# Minibinder mutations against the endonuclease RuvC

The target was the crossover junction endodeoxyribonuclease RuvC from the Terrabacteria group.

Target sequence: MLVLGIDPGTATTGYGFLEAHPDGSFSAVAYGVILTPAKTPLPERLLLLHQRLQELLQRYPPQGAAVEKLFFQRNVTTAMSVGQARGVVLLALAQHNIPVAEYTPNEVKMAVTGYGSAGKAQMQRMVKMLLGLEDIPKPDDAADALAVALCHAQHLRWHAHSEILESG

Starting binder sequence: GEEDDDDEEERESEERLARIKNLKMLYFQLEAAMRKIKRKLKRASGEEAAKLKAQLAALDAAQKEVKEDLRELIKEDMRWRRRRRR

This is the structural model for those sequences.
């Protein structure tokens, strides 16, 4: 089962495609960032983001996706920028009929490390270990997107497990 | 008031249950990652085997920490449930 995690941003959007194997393990299929130039007007930056997402979704069609939920502990300018990029991401996923889940930063940290207050280094170490990578994924936004994908893949697996036990 | 205190205790219990759920998920995910590494080790030699053994040791250490945290949280949840019945 292929799962997509996205860490949205107008300038930089992280993405991580993760395969959830029947044996319970995960592997990274593709990850990286979509960059939009700062000197480009906002509508064109959002169009570029959308175009790059369309290319990725055609190449790696996921069965489900997760996006980090907006959390207004930051300033308004940052929240609006993330919201604009997030809207483009949700549109692209909807055009491909991909189911979407949302997770707060705290939920992602909790799922990946067991601690909602985990630091950046601890998160990156766990992503590396859980995916069997030789090195910590770079850039940081890609590692963050893989963490979102891990969080979602774990929840999907656990939900399926719980339903089997309850139905028995 | 007292209803505010009950709401906070209930919220804390719900947070603890969520942490237990997440630690259980992480425990099984680490176990699956270790099984994958063990299968690769059966066919590996030399430097490849050494890298896989290091990865396995790191996964094992992480899983032991998760198990210890999970055990402690389950004890706390059991004590809270017994106290609430009074």
């Amino acid at each position: 089962m292929l799962v997509l995690g996205i860490d949205p941003g107008t300038a930089t959007t992280g993405y991580g495609f993760l395969e959830a194997h029947p044996d319970g393990s995960f592997s990274a299929v593709a990850y990286g960032v979509i960059l939009t130039p700062a000197k480009t007007p906002l509508p064109e930056r959002l169009l570029l983001l959308h175009q790059r997402l369309q290319e990725l979704l055609q190449r790696y069609p996921p069965q489900g996706a997760a996006v980090e939920k907006l959390f207004f502990q930051r300033n308004v300018t940052t929240a609006m920028s993330v919201g604009q990029a997030r809207g483009v991401v949700l549109l692209a996923l909807a055009q491909h009929n991909i189911p979407v889940a949302e997770y707060t930063p705290n939920e992602v940290k909790m799922a990946v490390t067991g601690y909602g207050s985990a630091g950046k280094a601890q998160m990156q170490r766990m992503v590396k270990m859980l995916l069997g990578l030789e090195d910590i994924p770079k850039p940081d936004d890609a590692a963050d997107a893989l963490a979102v994908a891990l969080c979602h893949a774990q929840h999907l697996r656990w939900h399926a497990h719980s339903e089997i036990l309850e139905s028995g | 008031g007292e209803e505010d205190d009950d709401d906070e205790e209930e919220r804390e219990s719900e947070e603890r249950l969520a942490r237990i759920k997440n630690l259980k998920m992480l425990y099984f995910q680490l176990e699956a990652a270790m099984r994958k590494i063990k299968r690769k080790l059966k066919r590996a030699s030399g430097e490849e085997a050494a890298k896989l053994k290091a990865q396995l040791a790191a996964l094992d250490a992480a899983q032991k920490e998760v198990k210890e945290d999970l055990r402690e949280l389950i004890k706390e949840d059991m004590r809270w449930r017994r106290r609430r019945r009074r």

All structures and binding effects described here were computed, and none was measured.

## Helix 1 beside target M110 and D23

Round 1 tested R19Y in the binder's first helix, where the arginine lay against the target's helical M110. The mutant came out far behind the starting design in the prediction. Y19 still touched M110 and added a hydrogen bond to the backbone of target G114, but binder L26 lost contact with target M126. A rigid ring in place of a long, flexible, charged side chain may have shifted the helix, at a cost the new bond could not repay.

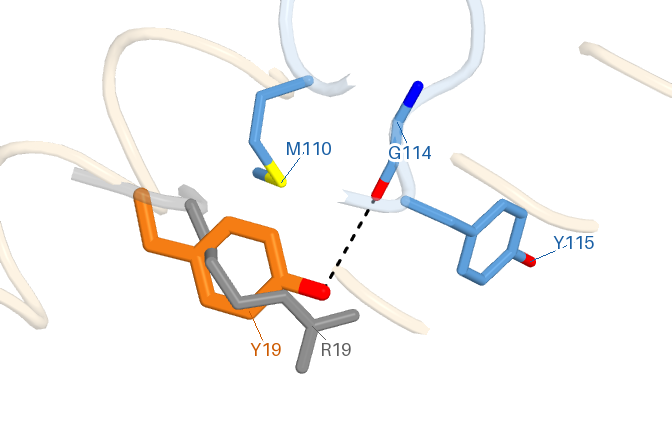
R19Y near target M110, G114 and Y115, with the old side chain in gray, the new one in orange and target residues in blue. These views use one predicted model apiece and draw its polar contacts as dashes; the description keeps to bonds found in a majority of the models.

Round 2 returned to the starting design, still the incumbent, and made R39K. This arginine, farther along helix 1, formed a salt bridge with D23 in a target loop. Predicted performance was essentially unchanged, and the incumbent stayed. Although lysine kept the positive charge, it found no stable partner, suggesting that the salt bridge contributed little.

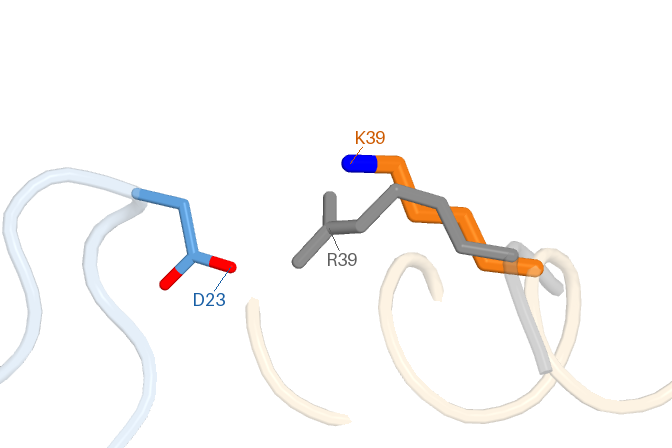
R39K beside target D23.

In round 3, R19I put a branched hydrocarbon in place of the arginine resting on target M110. It underperformed the incumbent in silico. I19 left M110 for target Y115, which binder L23 also reached, while binder K36 gained hydrogen bonds to target S27 and the F26 backbone. These additions apparently did not make up for arginine's reach or charge.

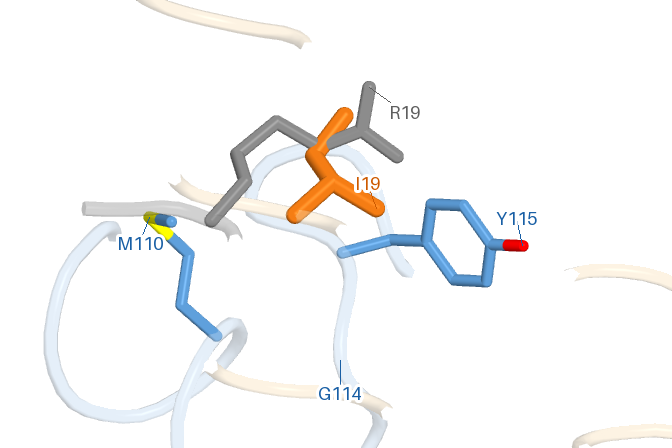
R19I with target M110, G114 and Y115.

Round 4 replaced the same arginine, the partner of target M110, through R19L. The prediction put this variant far behind the incumbent. L19 only grazed target M110 and G114, although binder K36 again bonded to the target's F26 backbone. With three uncharged replacements all faring worse, the site seemed to favor arginine's combination of a long, flexible stem and a charged tip.

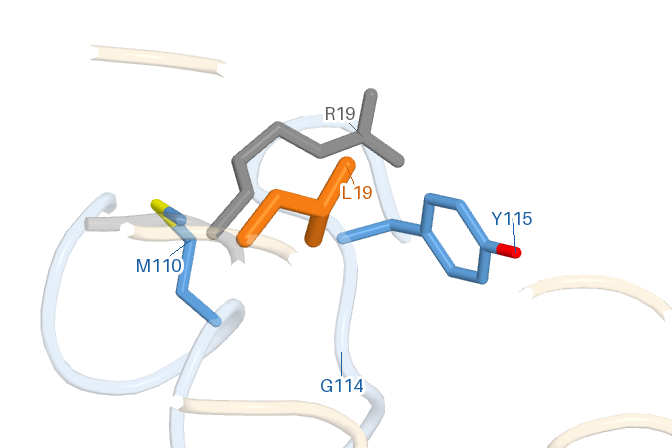
R19L alongside target M110, G114 and Y115.

## The rim and center of the contact surface

The mutation in round 5 was A32G, which removed a helix 1 methyl group lying on the target strand at G24 and S25. It finished level with the incumbent in the prediction and was not kept. G32 made only faint contact with target D23, G24 and S25. Meanwhile, binder M25 reached target R157, binder F28 reached D23, and binder K36 bonded to the F26 backbone. A small adjustment of the helix may have offset the missing methyl.

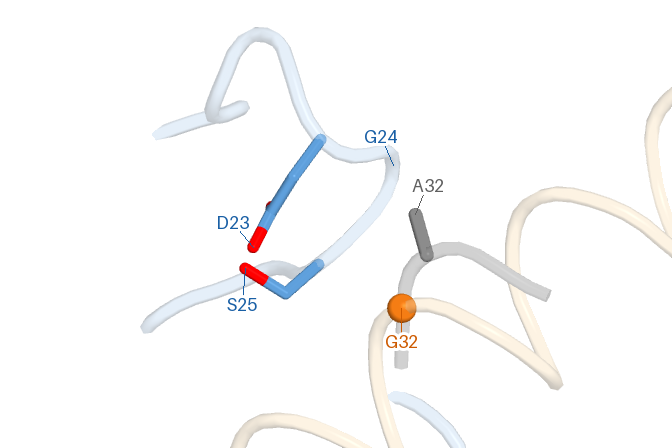
A32G opposite target D23, G24 and S25.

Round 6 introduced K24P at a helix 1 lysine that leaned on target W158. In silico, it made no appreciable difference, and the incumbent remained. P24 had no lasting target contact, while binder K36 bonded to target S27 and the F26 backbone. The lysine's contact therefore looked dispensable. Proline usually disrupts helices, however, and the contacts did not explain why it was tolerated here.

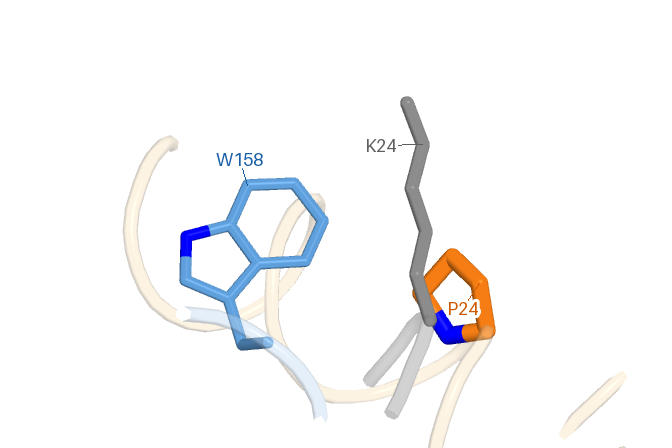
K24P next to target W158.

Round 7 moved to helix 2 with D69E, lengthening an aspartate that had no consistent target partner. The variant performed much like the incumbent in silico and was set aside. E69 brushed target Y115 and binder R19 gained contact with that ring, but binder R35 lost its hydrogen bond to the target's D23 backbone. These small changes may have cancelled out.

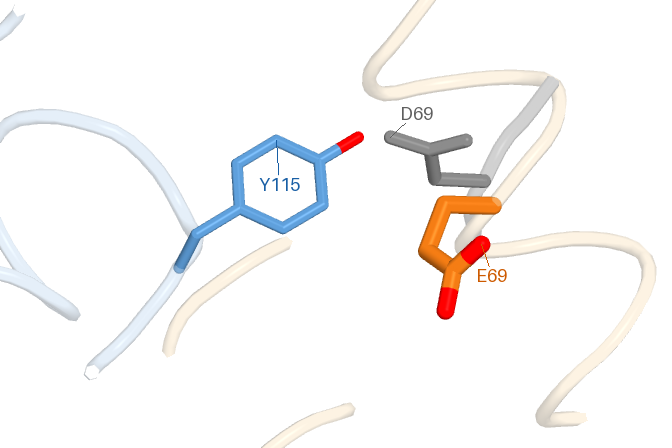
D69E near target Y115.

In round 8, L26A shortened a helix 1 leucine nestled among target V112, T113, M126 and L130. The mutant fell far behind the incumbent in the prediction. No reliable binding arrangement emerged, so its contacts could not be described. Leucine probably acted as an anchor, filling a largely nonpolar pocket between target helices that alanine was too small to occupy.

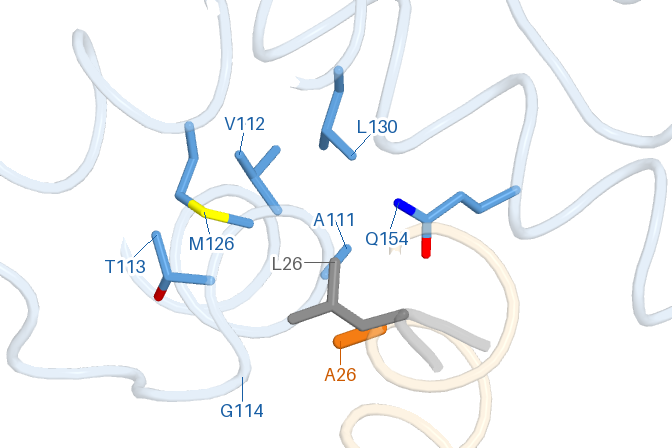
L26A amid target A111, V112, T113, G114, M126, L130 and Q154.

## Contacts around the target strand, L130 and Y115

Round 9 tested K36S, at a helix 1 lysine that rested on S25 of the target strand. The mutant outperformed the starting design in silico and became the incumbent. S36 scarcely touched S25, but binder R19 now lay against target Y115, and binder Q29 gained a hydrogen bond to target R157. Because the gains appeared elsewhere, removing the long lysine may have let the whole helix settle more favorably.

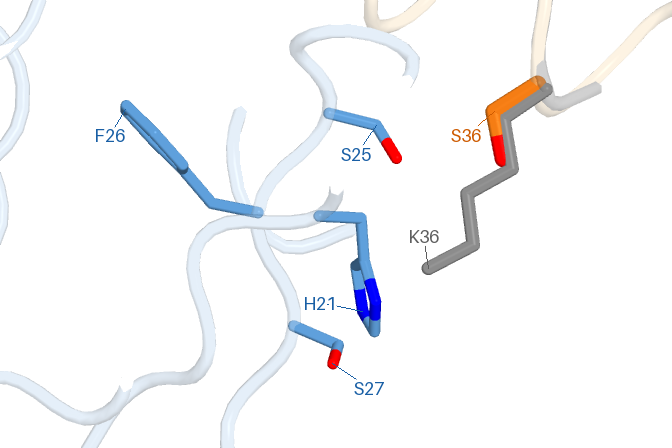
K36S with target H21, S25, F26 and S27.

Round 10 added L30A to the K36S incumbent, trimming a leucine that touched target L130 one helical turn from binder L26. This design came out behind in the prediction. A30 kept only a marginal contact with L130, so in this background the larger side chain probably supplied useful nonpolar packing beside the pocket.

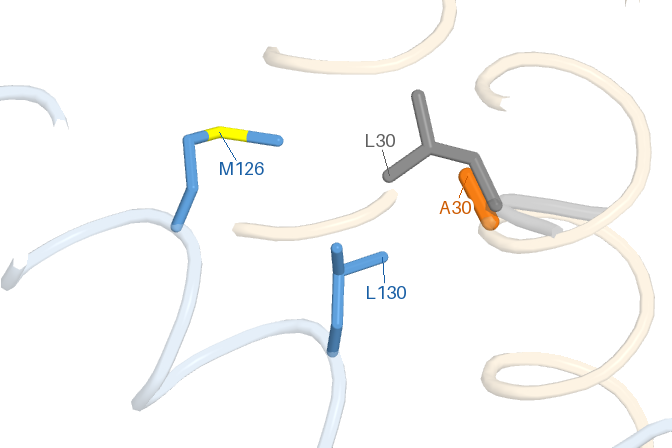
L30A facing target M126 and L130.

Round 11 reversed a charge on helix 2 with D69K. In the incumbent, this aspartate had come to form a hydrogen bond with target Y115. The prediction showed little to choose between the two designs, and D69 was retained. K69 merely skimmed Y115, and binder R19 lost its contact with the ring. Since both glutamate and lysine had been tolerated, neither the charge nor the hydrogen bond at position 69 seemed essential.

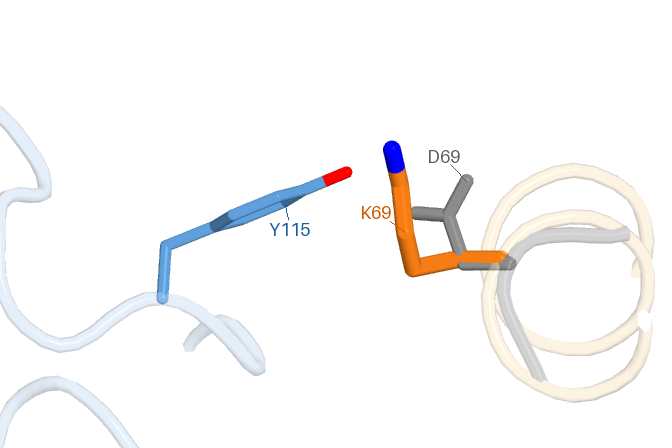
D69K beside target Y115.

Round 12 made Q29I in helix 1. The glutamine touched target F26, L130 and Q154, and formed hydrogen bonds with target R157 and the G24 backbone. The mutant underperformed the incumbent in silico. I29 still lay against F26 and Q154, but the L130 contact and the hydrogen bonds were gone. A pure hydrocarbon was probably a poor match for a site where nonpolar surface bordered polar groups.

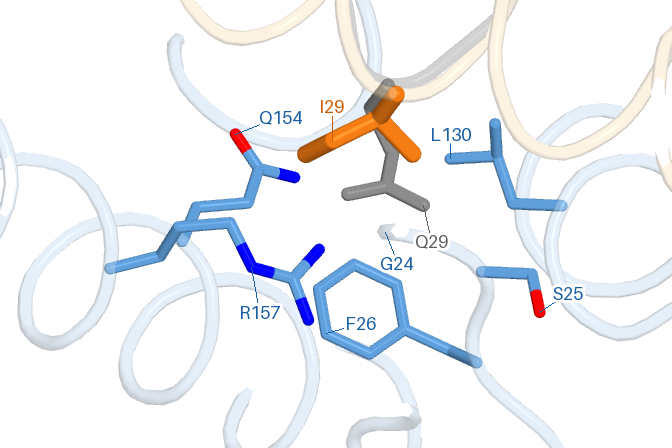
Q29I among target G24, S25, F26, L130, Q154 and R157.

Round 13 tried Q29T at the same glutamine, with its packing on target F26, L130 and Q154 and its bonds to G24 and R157. This variant came out ahead in the prediction, making K36S+Q29T the incumbent. T29 kept the contacts with F26 and L130 and formed hydrogen bonds with Q154 and R157. The backbones of binder M25 and L26 also gained bonds to target R157 and Q154, respectively, and binder A32 gained contact with target S25.

Threonine branches near the backbone as isoleucine does, but it is smaller and carries a hydroxyl. It probably served both the nonpolar and polar sides of the site while letting the helix approach more closely than glutamine had.

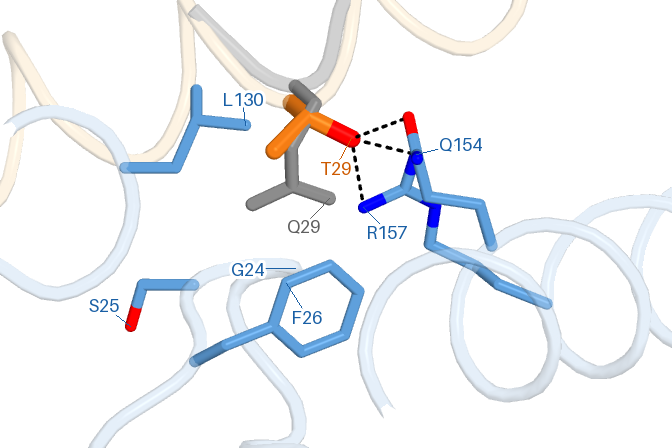
Q29T surrounded by target G24, S25, F26, L130, Q154 and R157.

Round 14 repeated L30A on the K36S+Q29T incumbent, in which the leucine still touched target L130. This time the prediction was about even, and the incumbent stayed. A30 again made little contact with L130, and binder A62 lost contact with target M129. The hydrogen bonds around T29 may have made the leucine less necessary, a reminder that a mutation's effect can depend on its background.

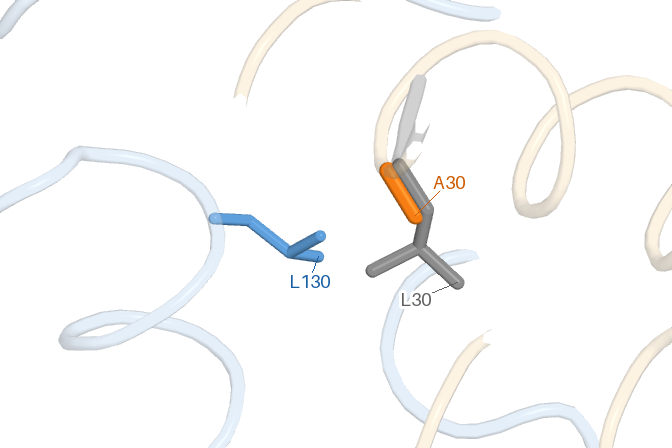
L30A opposite target L130.

## Helix 2 and the target surfaces near M129 and W158

In round 15, A58G removed a helix 2 methyl group that only grazed target M129. The variant kept pace with the incumbent in silico but did not replace it. G58 remained at the fringe of M129, and binder A62 lost its contact with that methionine. Neither alanine's interaction appeared to matter much.

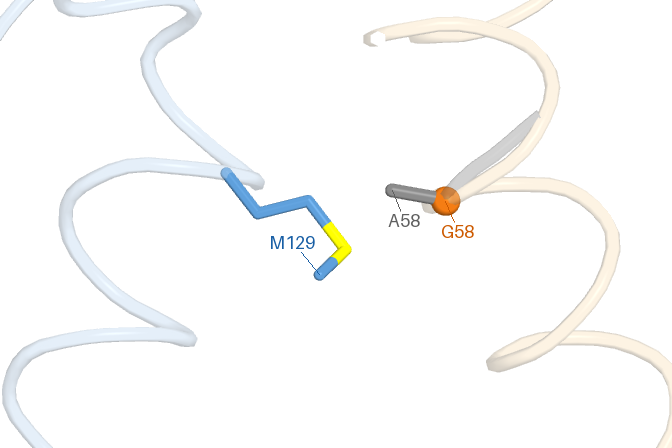
A58G near target M129.

Round 16 enlarged the same alanine, at the margin of target M129, through A58Q. Again the prediction hardly moved, and A58 was kept. Despite its length, Q58 made only slight contact with M129. Tolerance of both a smaller and a larger residue suggested that this position lay outside the closely fitted surface.

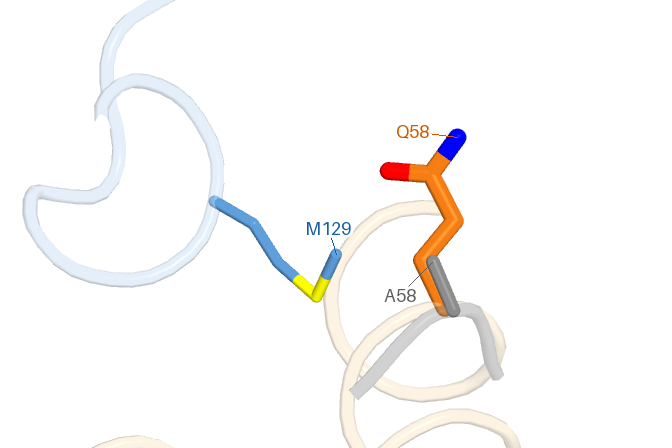
A58Q beside target M129.

Round 17 tested M25T in helix 1. The methionine lay across Q154, H155 and W158 of a target helix, and its backbone bonded to target R157. The mutant underperformed the incumbent by a wide margin in silico. T25 retained only the Q154 contact, and binder L26 lost its backbone bond to Q154, although binder A58 gained contact with target M129. Threonine was probably too short to reach the histidine and tryptophan rings that the flexible methionine had covered.

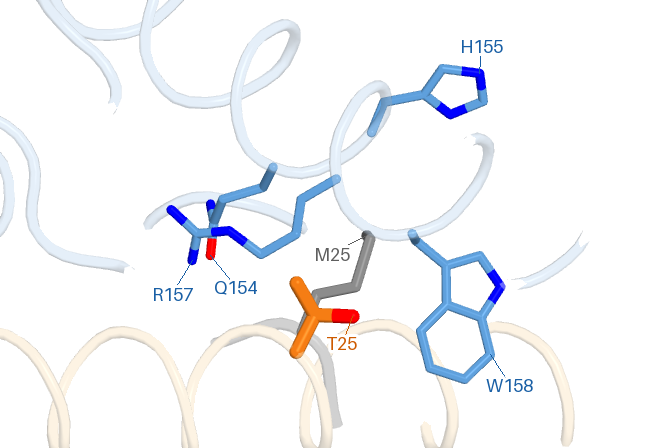
M25T with target Q154, H155, R157 and W158.

Round 18 made K51R at a helix 2 lysine with no persistent target contact. The two designs were comparable in the prediction, so the incumbent stood. R51 came just within reach of target E134. Their charges were complementary, but the encounter was probably too loose to help.

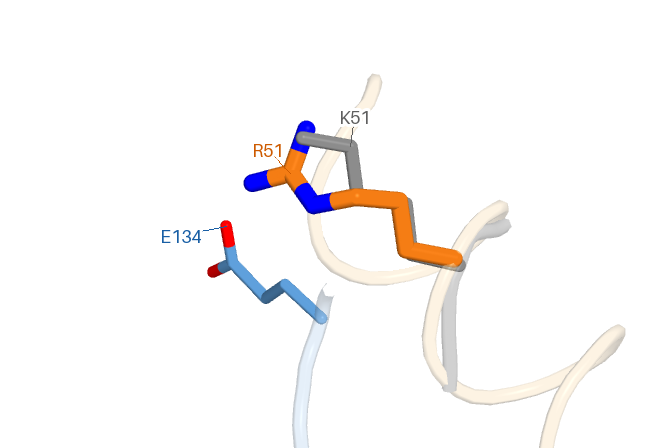
K51R near target E134.

## The resulting complex

The best design was K36S+Q29T, which came out far ahead of the starting design in the prediction and had a confidently modelled interface.

Final binder sequence: GEEDDDDEEERESEERLARIKNLKMLYFTLEAAMRSIKRKLKRASGEEAAKLKAQLAALDAAQKEVKEDLRELIKEDMRWRRRRRR

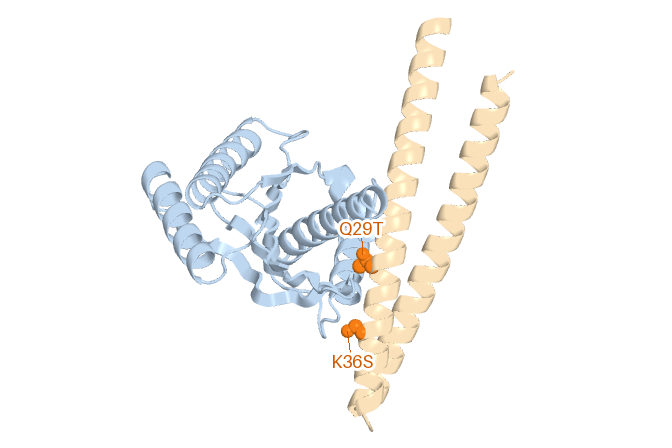
The whole final complex, with the target in pale blue, the binder in pale orange and the side chains that differ from the start as orange spheres.

## What the predictions favored against RuvC

The predictions favored an interface carried by three positions on binder helix 1. Position 26 needed a leucine-sized nonpolar side chain in the pocket formed by target V112, T113, M126 and L130. Position 25 favored a long, flexible methionine across target Q154, H155 and W158. Position 19 favored arginine, which in the final model lay against target M110 and Y115 and bonded to the G114 backbone.

Around these anchors, compact polar residues did best. Threonine at binder position 29 combined packing on target F26 and L130 with hydrogen bonds to Q154 and R157, and serine outperformed lysine at position 36 beside the target strand. Leucine remained the safer choice at binder position 30, though its benefit depended on the background. Binder positions 24, 32, 39, 51, 58 and 69 accepted the mutations tried without a clear gain or loss.

The changes to avoid, according to the predictions, were shortening binder L26 or M25, replacing R19 with an aromatic or branched hydrophobic residue, and removing hydrogen-bonding capacity from position 29.